# Fitting a nanobody to a putative transposase

The nanobody covers a largely helical surface of a putative transposase, where acidic and basic side chains surround an aromatic patch, and it reaches onto neighboring strands. All structures and binding outcomes described here come from computation rather than measurement.

Target sequence: MYSYNRCDRNPERNHKKIRKKKGYFCLQVKGNQKALKEDIEDYFADKGFRKKLKGEGMYSRKTEKQRGRLETREYYYTEEIEWFIKRNKEWKEVKGIGASILTTEENGKKQEQKRYYITNITGEWKNL

Starting nanobody: QVQLQESGGGLVQAGGSLRLSCAASGTMSDYRIMGWYRQAPGKQREWVAGILRAGYTLYADFVKGRFTISRDNAKNTVFLQMNSLKPEDTAVYYCNRGKWSSSGDGGPWGKGTQVTVSS

Predicted structure:
């Protein structure tokens, strides 16, 4: 079972080691891949697209509290990515794209951090 | 400054069609995501359809294949082709850009265009 909270910050090394026999990966898209990141960012920025994903069960949320610090992690996922592959042909092994939003709240301050992912691991979202 | 102007609404009988247009100021490439929304009297504004700069489209479930969103970046225009209209589609229709805003409903909003479907 896989989720986006398991994608490594340096995923190429670890995922290649773990998934090398089958070629499975889950990789965070870094800022130096601007065109790739923007395509994924665009998809998840639309509130309607996100609402539809929530209704399809392609969403999860975890909240943790540690000594006055509240952390909420939301995850979105889609496999409807033919448009993405057409624009990013060197990534044709990708089967899904995802986003995570970490919201932290401490001392009245609220911060958000968004991360974007590509993966070829499919079918596991129903177990979230 | 970004301004959006909706047009193409009107009065039609159930089963009829309308084509809505949304003219945008500036370069349409600056609108990475565009969507159509609607608001009936006394109800909250609801998402109808969205289209990415990349051309991918997605629709609210109630559309059921009756509407098609499209964009023409050369004309700075987004369209909503509405077929098989029902009285329940009566609303003011708005176009707007999408963004990761956590505030409000994602404004600014134009004046919208009225669609009225008679039975």
């Amino acid at each position: 079972m896989y989720s986006y909270n398991r994608c490594d910050r340096n995923p190429e090394r670890n995922h290649k080691k773990i998934r090398k026999k089958k070629g499975y990966f889950c990789l965070q898209v870094k800022g130096n891949q601007k065109a790739l990141k923007e395509d994924i960012e665009d998809y998840f920025a639309d509130k309607g697209f996100r609402k539809k994903l929530k209704g399809e069960g392609m969403y999860s949320r975890k909240t943790e509290k540690q000594r006055g610090r509240l952390e909420t992690r939301e995850y979105y996922y889609t496999e409807e990515i033919e448009w993405f592959i057409k624009r990013n042909k060197e990534w044709k092994e990708v089967k899904g794209i995802g986003a995570s939003i970490l919201t932290t709240e401490e001392n009245g301050k609220k911060q958000e951090q968004k991360r974007y992912y590509i993966t070829n691991i499919t079918g596991e979202w129903k177990n979230l | 400054q970004v301004q959006l102007q909706e047009s193409g609404g009107g009065l039609v009988q159930a089963g009829g069609s309308l084509r809505l247009s949304c003219a945008a100021s500036g370069t349409m490439s600056d609108y990475r995501i565009m969507g159509w929304y609607r608001q009936a009297p006394g109800k909250q504004r609801e998402w109808v359809a969205g289209i990415l700069r990349a051309g991918y489209t997605l629709y609210a479930d109630f559309v059921k294949g009756r509407f098609t969103i499209s964009r023409d970046n050369a004309k700075n225009t987004v369209f909503l082709q509405m077929n098989s209209l029902k009285p329940e589609d009566t609303a003011v229709y708005y176009c707007n850009r999408g963004k990761w805003s956590s505030s409000g409903d994602g404004g600014p909003w134009g004046k919208g265009t009225q669609v009225t479907v008679s039975s």

Residues are numbered sequentially along each chain, without an antibody numbering scheme. Every replacement is in the binder, and each variant is compared with the parent sequence, the best design up to that point.

## 1. p.Tyr56Asn, p.Leu58Ile and p.Ser101Ala

In CDR2, Tyr56 rests against target Tyr43, Phe49 and Trp83, and Leu58 against target Phe49 and Lys52. Ser101 in CDR3 has no stable partner. Predicted affinity falls sharply, and no reliable pose emerges. Losing a ring from the aromatic patch is a plausible cause, though the replacements cannot be separated.

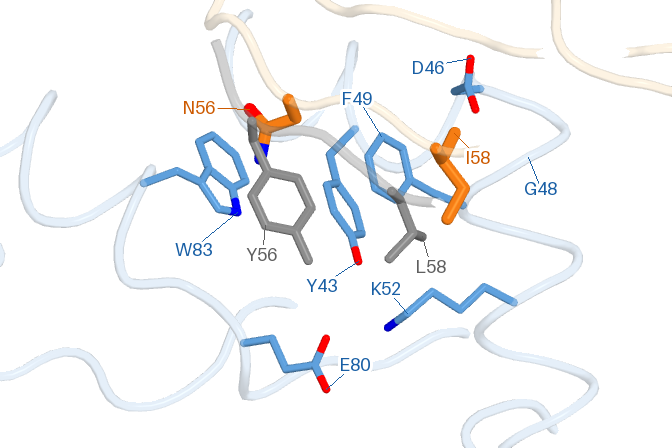
Binder p.Leu58Ile and p.Tyr56Asn with target Tyr43, Phe49, Lys52 and Trp83; close-ups show old side chains gray, new ones orange and target residues blue. The close-ups each come from a single predicted structure, whose polar contacts are dashed; the discussion ignores those that don't recur across predictions.

## 2. p.Ile33Phe

Ile33 in CDR1 lies against target Asp42 and Asp46. The replacement is predicted to be neutral, so the parent sequence stays. Phenylalanine meets target Ala45 and Asp46. Binder Trp100 gains packing while binder Tyr59 loses its backbone hydrogen bond to target Lys52, changes that may cancel.

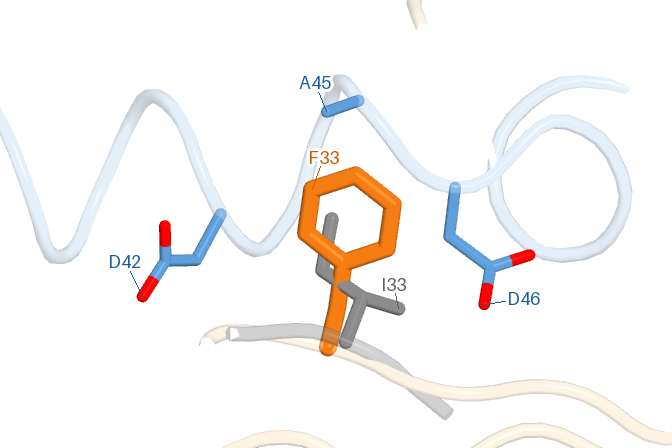
Binder p.Ile33Phe with target Asp42, Ala45 and Asp46.

## 3. p.Ile33Asn, p.Gly50Phe and p.Trp100Glu

Alongside Ile33, this variant changes CDR2's Gly50, which grazes target Phe49, and CDR3's Trp100. The tryptophan contacts target Phe44, Ala45, Arg50, Ile101 and Lys114 and hydrogen-bonds to target Tyr116.

The variant is predicted to bind more weakly and is dropped. Asn33 hydrogen-bonds to the backbone of target Asp42 and Phe50 meets target Asp46 and Phe49, but Glu100 holds no lasting contact. A small charged group probably cannot substitute for the broad indole ring.

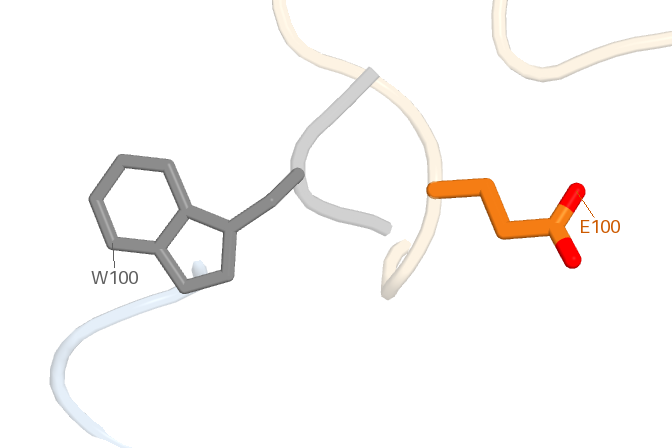
Binder p.Trp100Glu, with the old binder superimposed on the new pose and no target residue near enough to draw.

## 4. p.Leu52Ile, p.Ala54Ser and p.Trp100Val

In CDR2, Leu52 touches target Asp42, Tyr43, Phe49 and Trp83, while Ala54 sits against target Trp83 and Arg87. Trp100 again starts from its broad site. This combination is inferior by the score and is not kept. Ile52 retains the leucine's partners, Ser54 keeps only Arg87, and Val100 reaches only target Ala45. Lost packing at 100, and perhaps 54, is the likely cost.

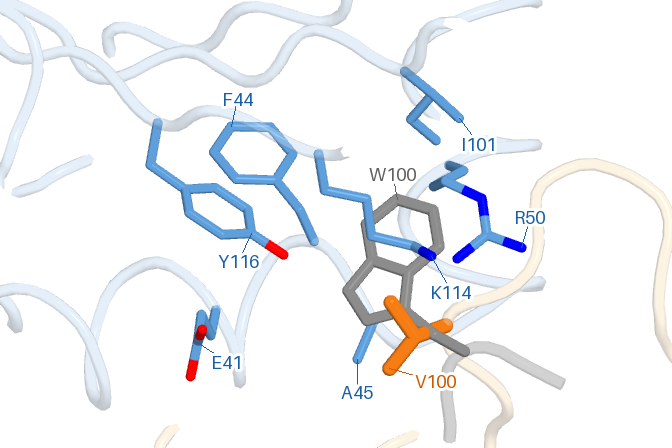
Binder p.Trp100Val with target Phe44, Ala45, Arg50, Ile101, Lys114 and Tyr116.

## 5. p.Arg32Tyr, p.Gly50Thr and p.Arg53Trp

Arg32 in CDR1 forms salt bridges with target Glu41 and Asp42 and hydrogen-bonds to the backbone of target Glu38. Arg53 in CDR2 pairs with target Glu38 and Asp42, near the like-charged Arg87. Gly50 makes only glancing contact.

The set is predicted to be strongly deleterious, yields no dependable pose and is discarded. Removing both positive charges from an acidic stretch may be responsible.

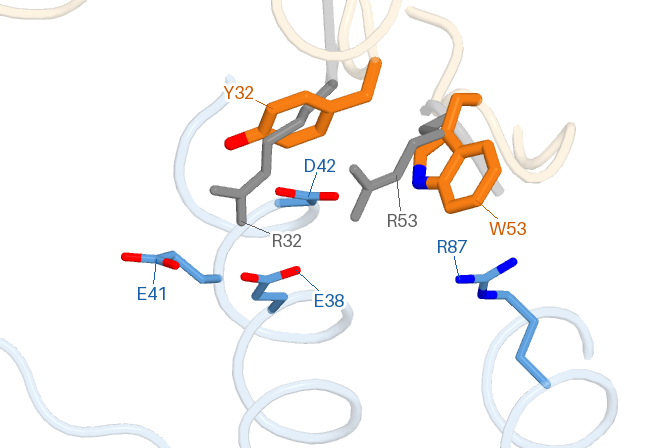
Binder p.Arg32Tyr and p.Arg53Trp, superimposed on the earlier pose, with target Glu38, Glu41, Asp42 and Arg87.

## 6. p.Gly104Asp

Gly104 in CDR3 brushes target Lys47. Predicted affinity is essentially unchanged, and the parent sequence stands. Asp104 makes a backbone hydrogen bond to that lysine, which may add little in a position where water competes for it.

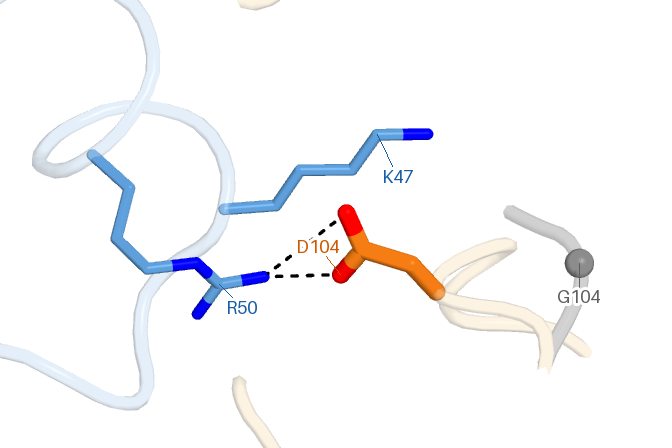
Binder p.Gly104Asp with target Lys47 and Arg50, the old binder superimposed on the new pose.

## 7. p.Ser101Tyr

Ser101 has no consistent contact with the target. With tyrosine here, predicted affinity falls, so serine stays. The ring finds no partner either, and binder Tyr59 loses its hydrogen bond. Variant 2 lost that bond without a net penalty, so the contacts do not clearly explain this result.

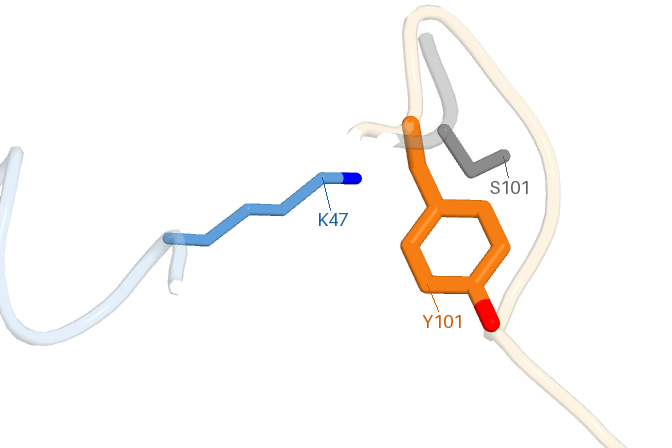
Binder p.Ser101Tyr with target Lys47.

## 8. p.Gly50Glu, p.Ala54Ile and p.Asp105Ser

Gly50 skims target Phe49, Ala54 adjoins target Trp83 and Arg87, and CDR3's Asp105 skims target Lys47. Together the replacements are predicted to be deleterious and are set aside. No trustworthy pose results. Crowding at 54, or a new negative charge near target Asp46, could contribute.

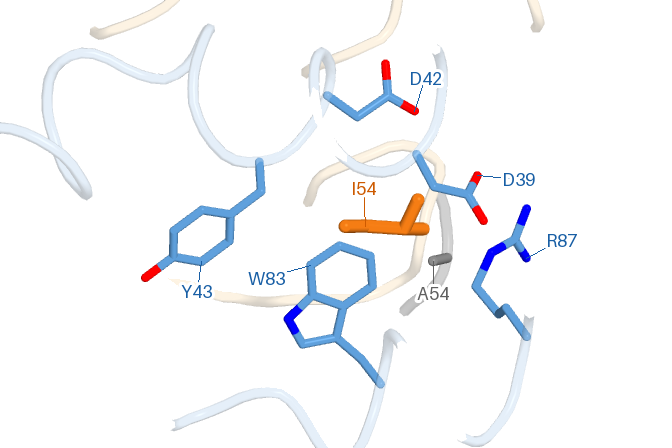
Binder p.Ala54Ile with target Asp39, Asp42, Tyr43, Trp83 and Arg87.

## 9. p.Tyr59Arg

Tyr59 in CDR2 hydrogen-bonds through its backbone to target Lys52. The score is about level, and tyrosine is retained. Arg59 only brushes the lysine, suggesting that the bond contributes little.

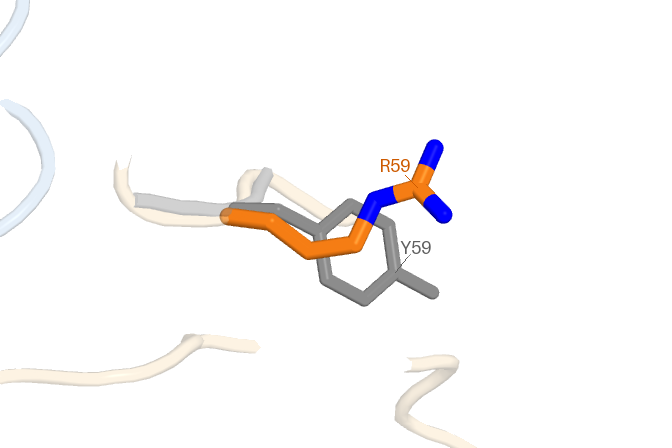
Binder p.Tyr59Arg, with no target residue near enough to draw.

## 10. p.Leu52Ile

Leu52 lies among target Asp42, Tyr43, Phe49 and Trp83. Its replacement is predicted to be beneficial, and this variant becomes the parent sequence. Isoleucine keeps those partners except Tyr43, so added contacts do not explain the gain. Its branching nearer the backbone may steady the loop. The result also suggests that variant 4 suffered from its other replacements.

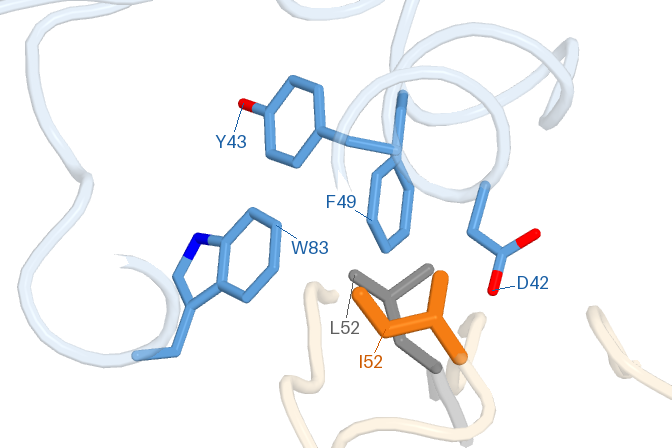
Binder p.Leu52Ile with target Asp42, Tyr43, Phe49 and Trp83.

## 11. p.Ala54Asn

The methyl group of Ala54 sits against target Trp83 and Arg87. The variant is predicted to bind far more weakly, so alanine remains. No reliable pose is found. This spot probably lacks room for a larger polar group, consistent with the poorer predictions for the combinations containing serine or isoleucine.

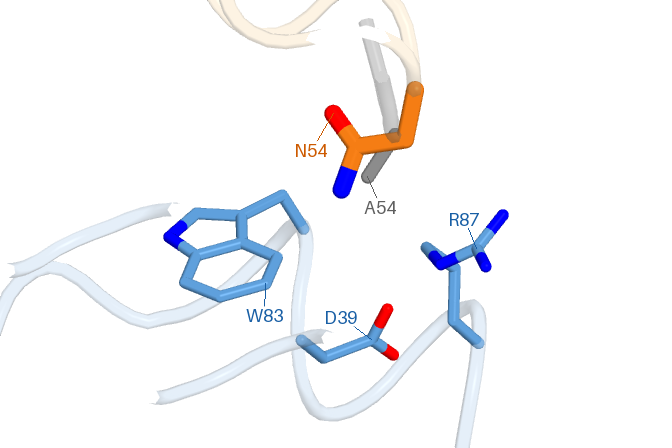
Binder p.Ala54Asn with target Asp39, Trp83 and Arg87.

## 12. p.Arg32Lys, p.Ser102Ile and p.Gly106Val

Arg32 engages target Glu38, Glu41 and Asp42, whereas Ser102 and Gly106 in CDR3 have no regular partners. Predicted affinity rises, and all three replacements enter the parent sequence.

Lys32 only grazes target Asp42 and Val106 stays free, but Ile102 rests on target Glu112 and forms a backbone hydrogen bond to it. Binder Trp47 gains a hydrogen bond to target Asp46, and binder Trp100 adds target Tyr76 and Ala99. Binder Arg53 loses both its salt bridge to target Glu38 and its unfavorable proximity to target Arg87. Better CDR3 seating may outweigh the lost salt bridges, but no single replacement can be credited.

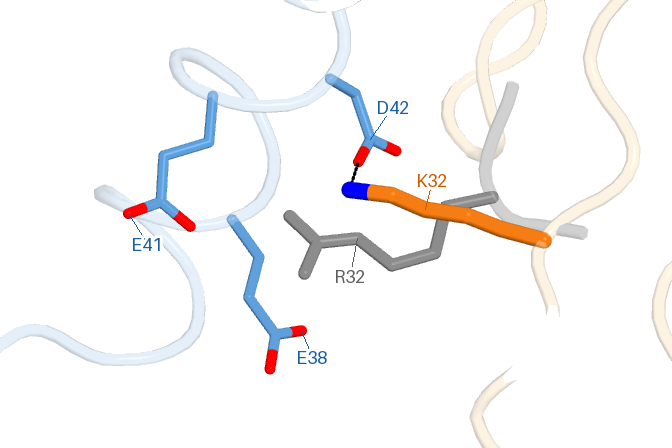
Binder p.Arg32Lys with target Glu38, Glu41 and Asp42.

## 13. p.Gly98Val

Gly98 in CDR3 lightly touches target Ala45. Valine proves far inferior by the score and is not adopted. It presses on target Asp46, while the hydrogen bonds from binder Trp47 to Asp46 and binder Tyr59 to target Lys52 disappear. The added bulk likely disturbs a close approach that glycine permits.

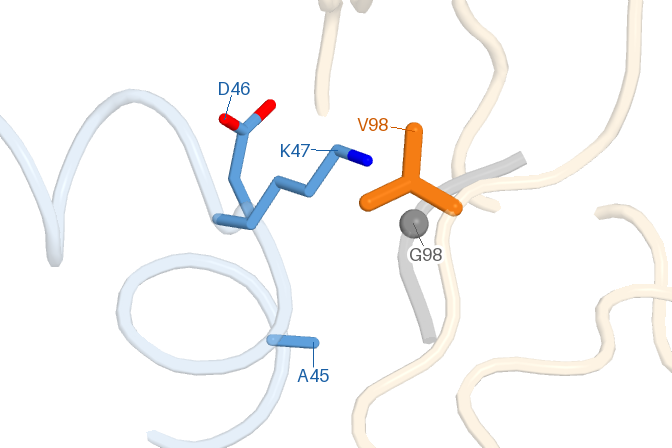
Binder p.Gly98Val with target Ala45, Asp46 and Lys47.

## 14. p.Ile33Phe, p.Ala54Asn and p.Gly104Glu

In the current parent sequence, Ile33 and Gly104 lack stable contacts, while Ala54 still meets target Trp83 and Arg87. Predicted affinity falls steeply, no credible pose emerges, and the variant is dropped. Asn54 is the leading suspect, since it had a similar effect alone.

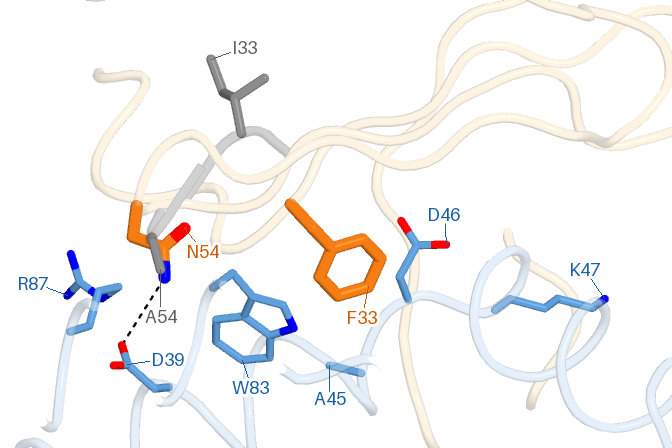
Binder p.Ala54Asn and p.Ile33Phe with target Ala45, Asp46, Trp83 and Arg87.

## 15. p.Gly50Arg, p.Tyr56Phe and p.Leu58Gly

Gly50 grazes target Asp46 and Phe49. Tyr56 covers the aromatic patch and now hydrogen-bonds to target Glu80, and Leu58 contacts target Phe49 and Lys52. These replacements are predicted to be highly deleterious and are not carried forward.

Arg50 lies on target Asp46 and Phe49 and hydrogen-bonds to the backbone of target Tyr43. However, Phe56 lacks the hydroxyl that reached Glu80, and binder residues 52, 56 and 58 all lose their packing against Phe49. New polar contacts apparently cannot make up for that hydrophobic cover.

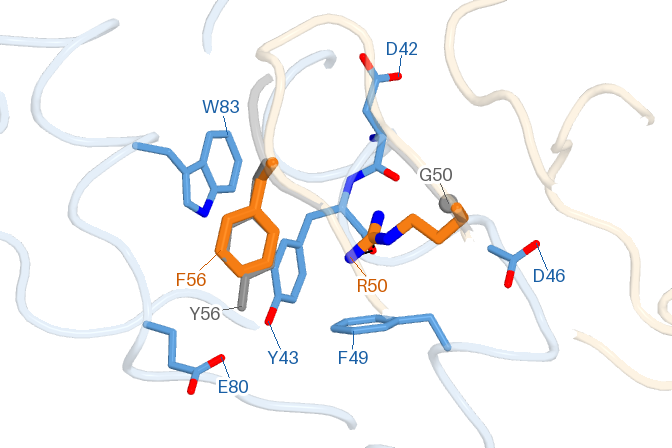
Binder p.Tyr56Phe and p.Gly50Arg with target Tyr43, Asp46, Phe49, Glu80 and Trp83.

## 16. p.Gly98Ser, p.Trp100Leu and p.Ser101Arg

Gly98 and Ser101 skim target Ala45 and Glu112, respectively. Trp100 spans target Phe44, Arg50, Tyr76, Ala99, Ser100, Ile101, Lys114 and Tyr116. The variant is predicted to bind much more weakly, has no dependable pose and is discarded. Losing the indole and crowding position 98 are both plausible causes.

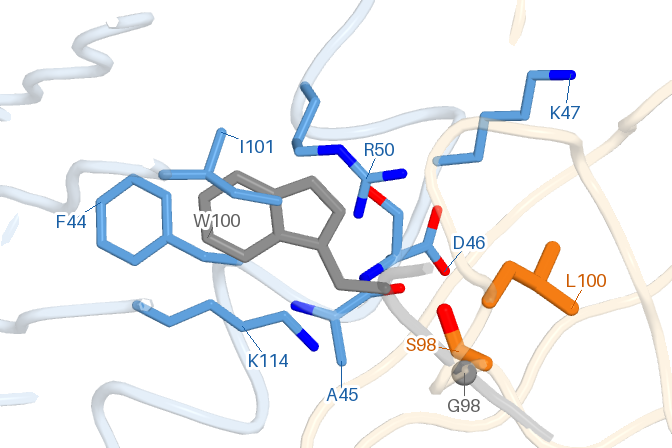
Binder p.Trp100Leu and p.Gly98Ser, superimposed on the earlier pose, with target Phe44, Ala45, Arg50, Ile101 and Lys114.

## What the target wants from a binder

The best design is variant 12, carrying p.Arg32Lys, p.Leu52Ile, p.Ser102Ile and p.Gly106Val. It is predicted to bind far more tightly than the starting nanobody, with moderate confidence in the modelled interface.

Final nanobody: QVQLQESGGGLVQAGGSLRLSCAASGTMSDYKIMGWYRQAPGKQREWVAGIIRAGYTLYADFVKGRFTISRDNAKNTVFLQMNSLKPEDTAVYYCNRGKWSISGDVGPWGKGTQVTVSS

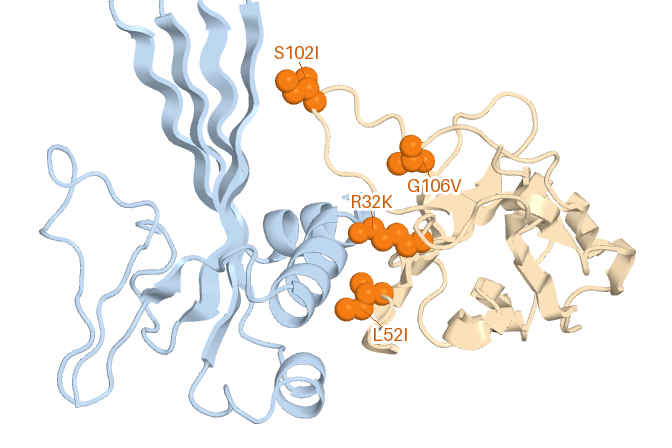
The whole final complex, with the target pale blue, the binder pale orange and side chains that differ from the start as orange spheres.

The predictions favor hydrophobic cover over target Tyr43, Phe49 and Trp83, supplied by binder Ile52, Tyr56, Leu58 and framework Trp47, with a small alanine at 54. They also favor tryptophan at binder position 100, bridging the target's helix and strands. Every variant that replaced it fared worse, though each carried other changes.

Polar contacts frame these patches: binder Arg53 with target Asp42, binder Trp47 with target Asp46, binder Tyr56 with target Glu80, and binder Asp61 with target Lys52. Binder Ile102 extends the interface to target Glu112, although its own contribution is untested.

Binder positions 33, 59 and 104 each tolerate a replacement without predicted gain. The predictions argue against asparagine at 54, valine at 98 and tyrosine at 101. More tentatively, they discourage enlarging Gly50, removing the positive charges at both 32 and 53, or trading hydrophobic packing for extra polar contacts.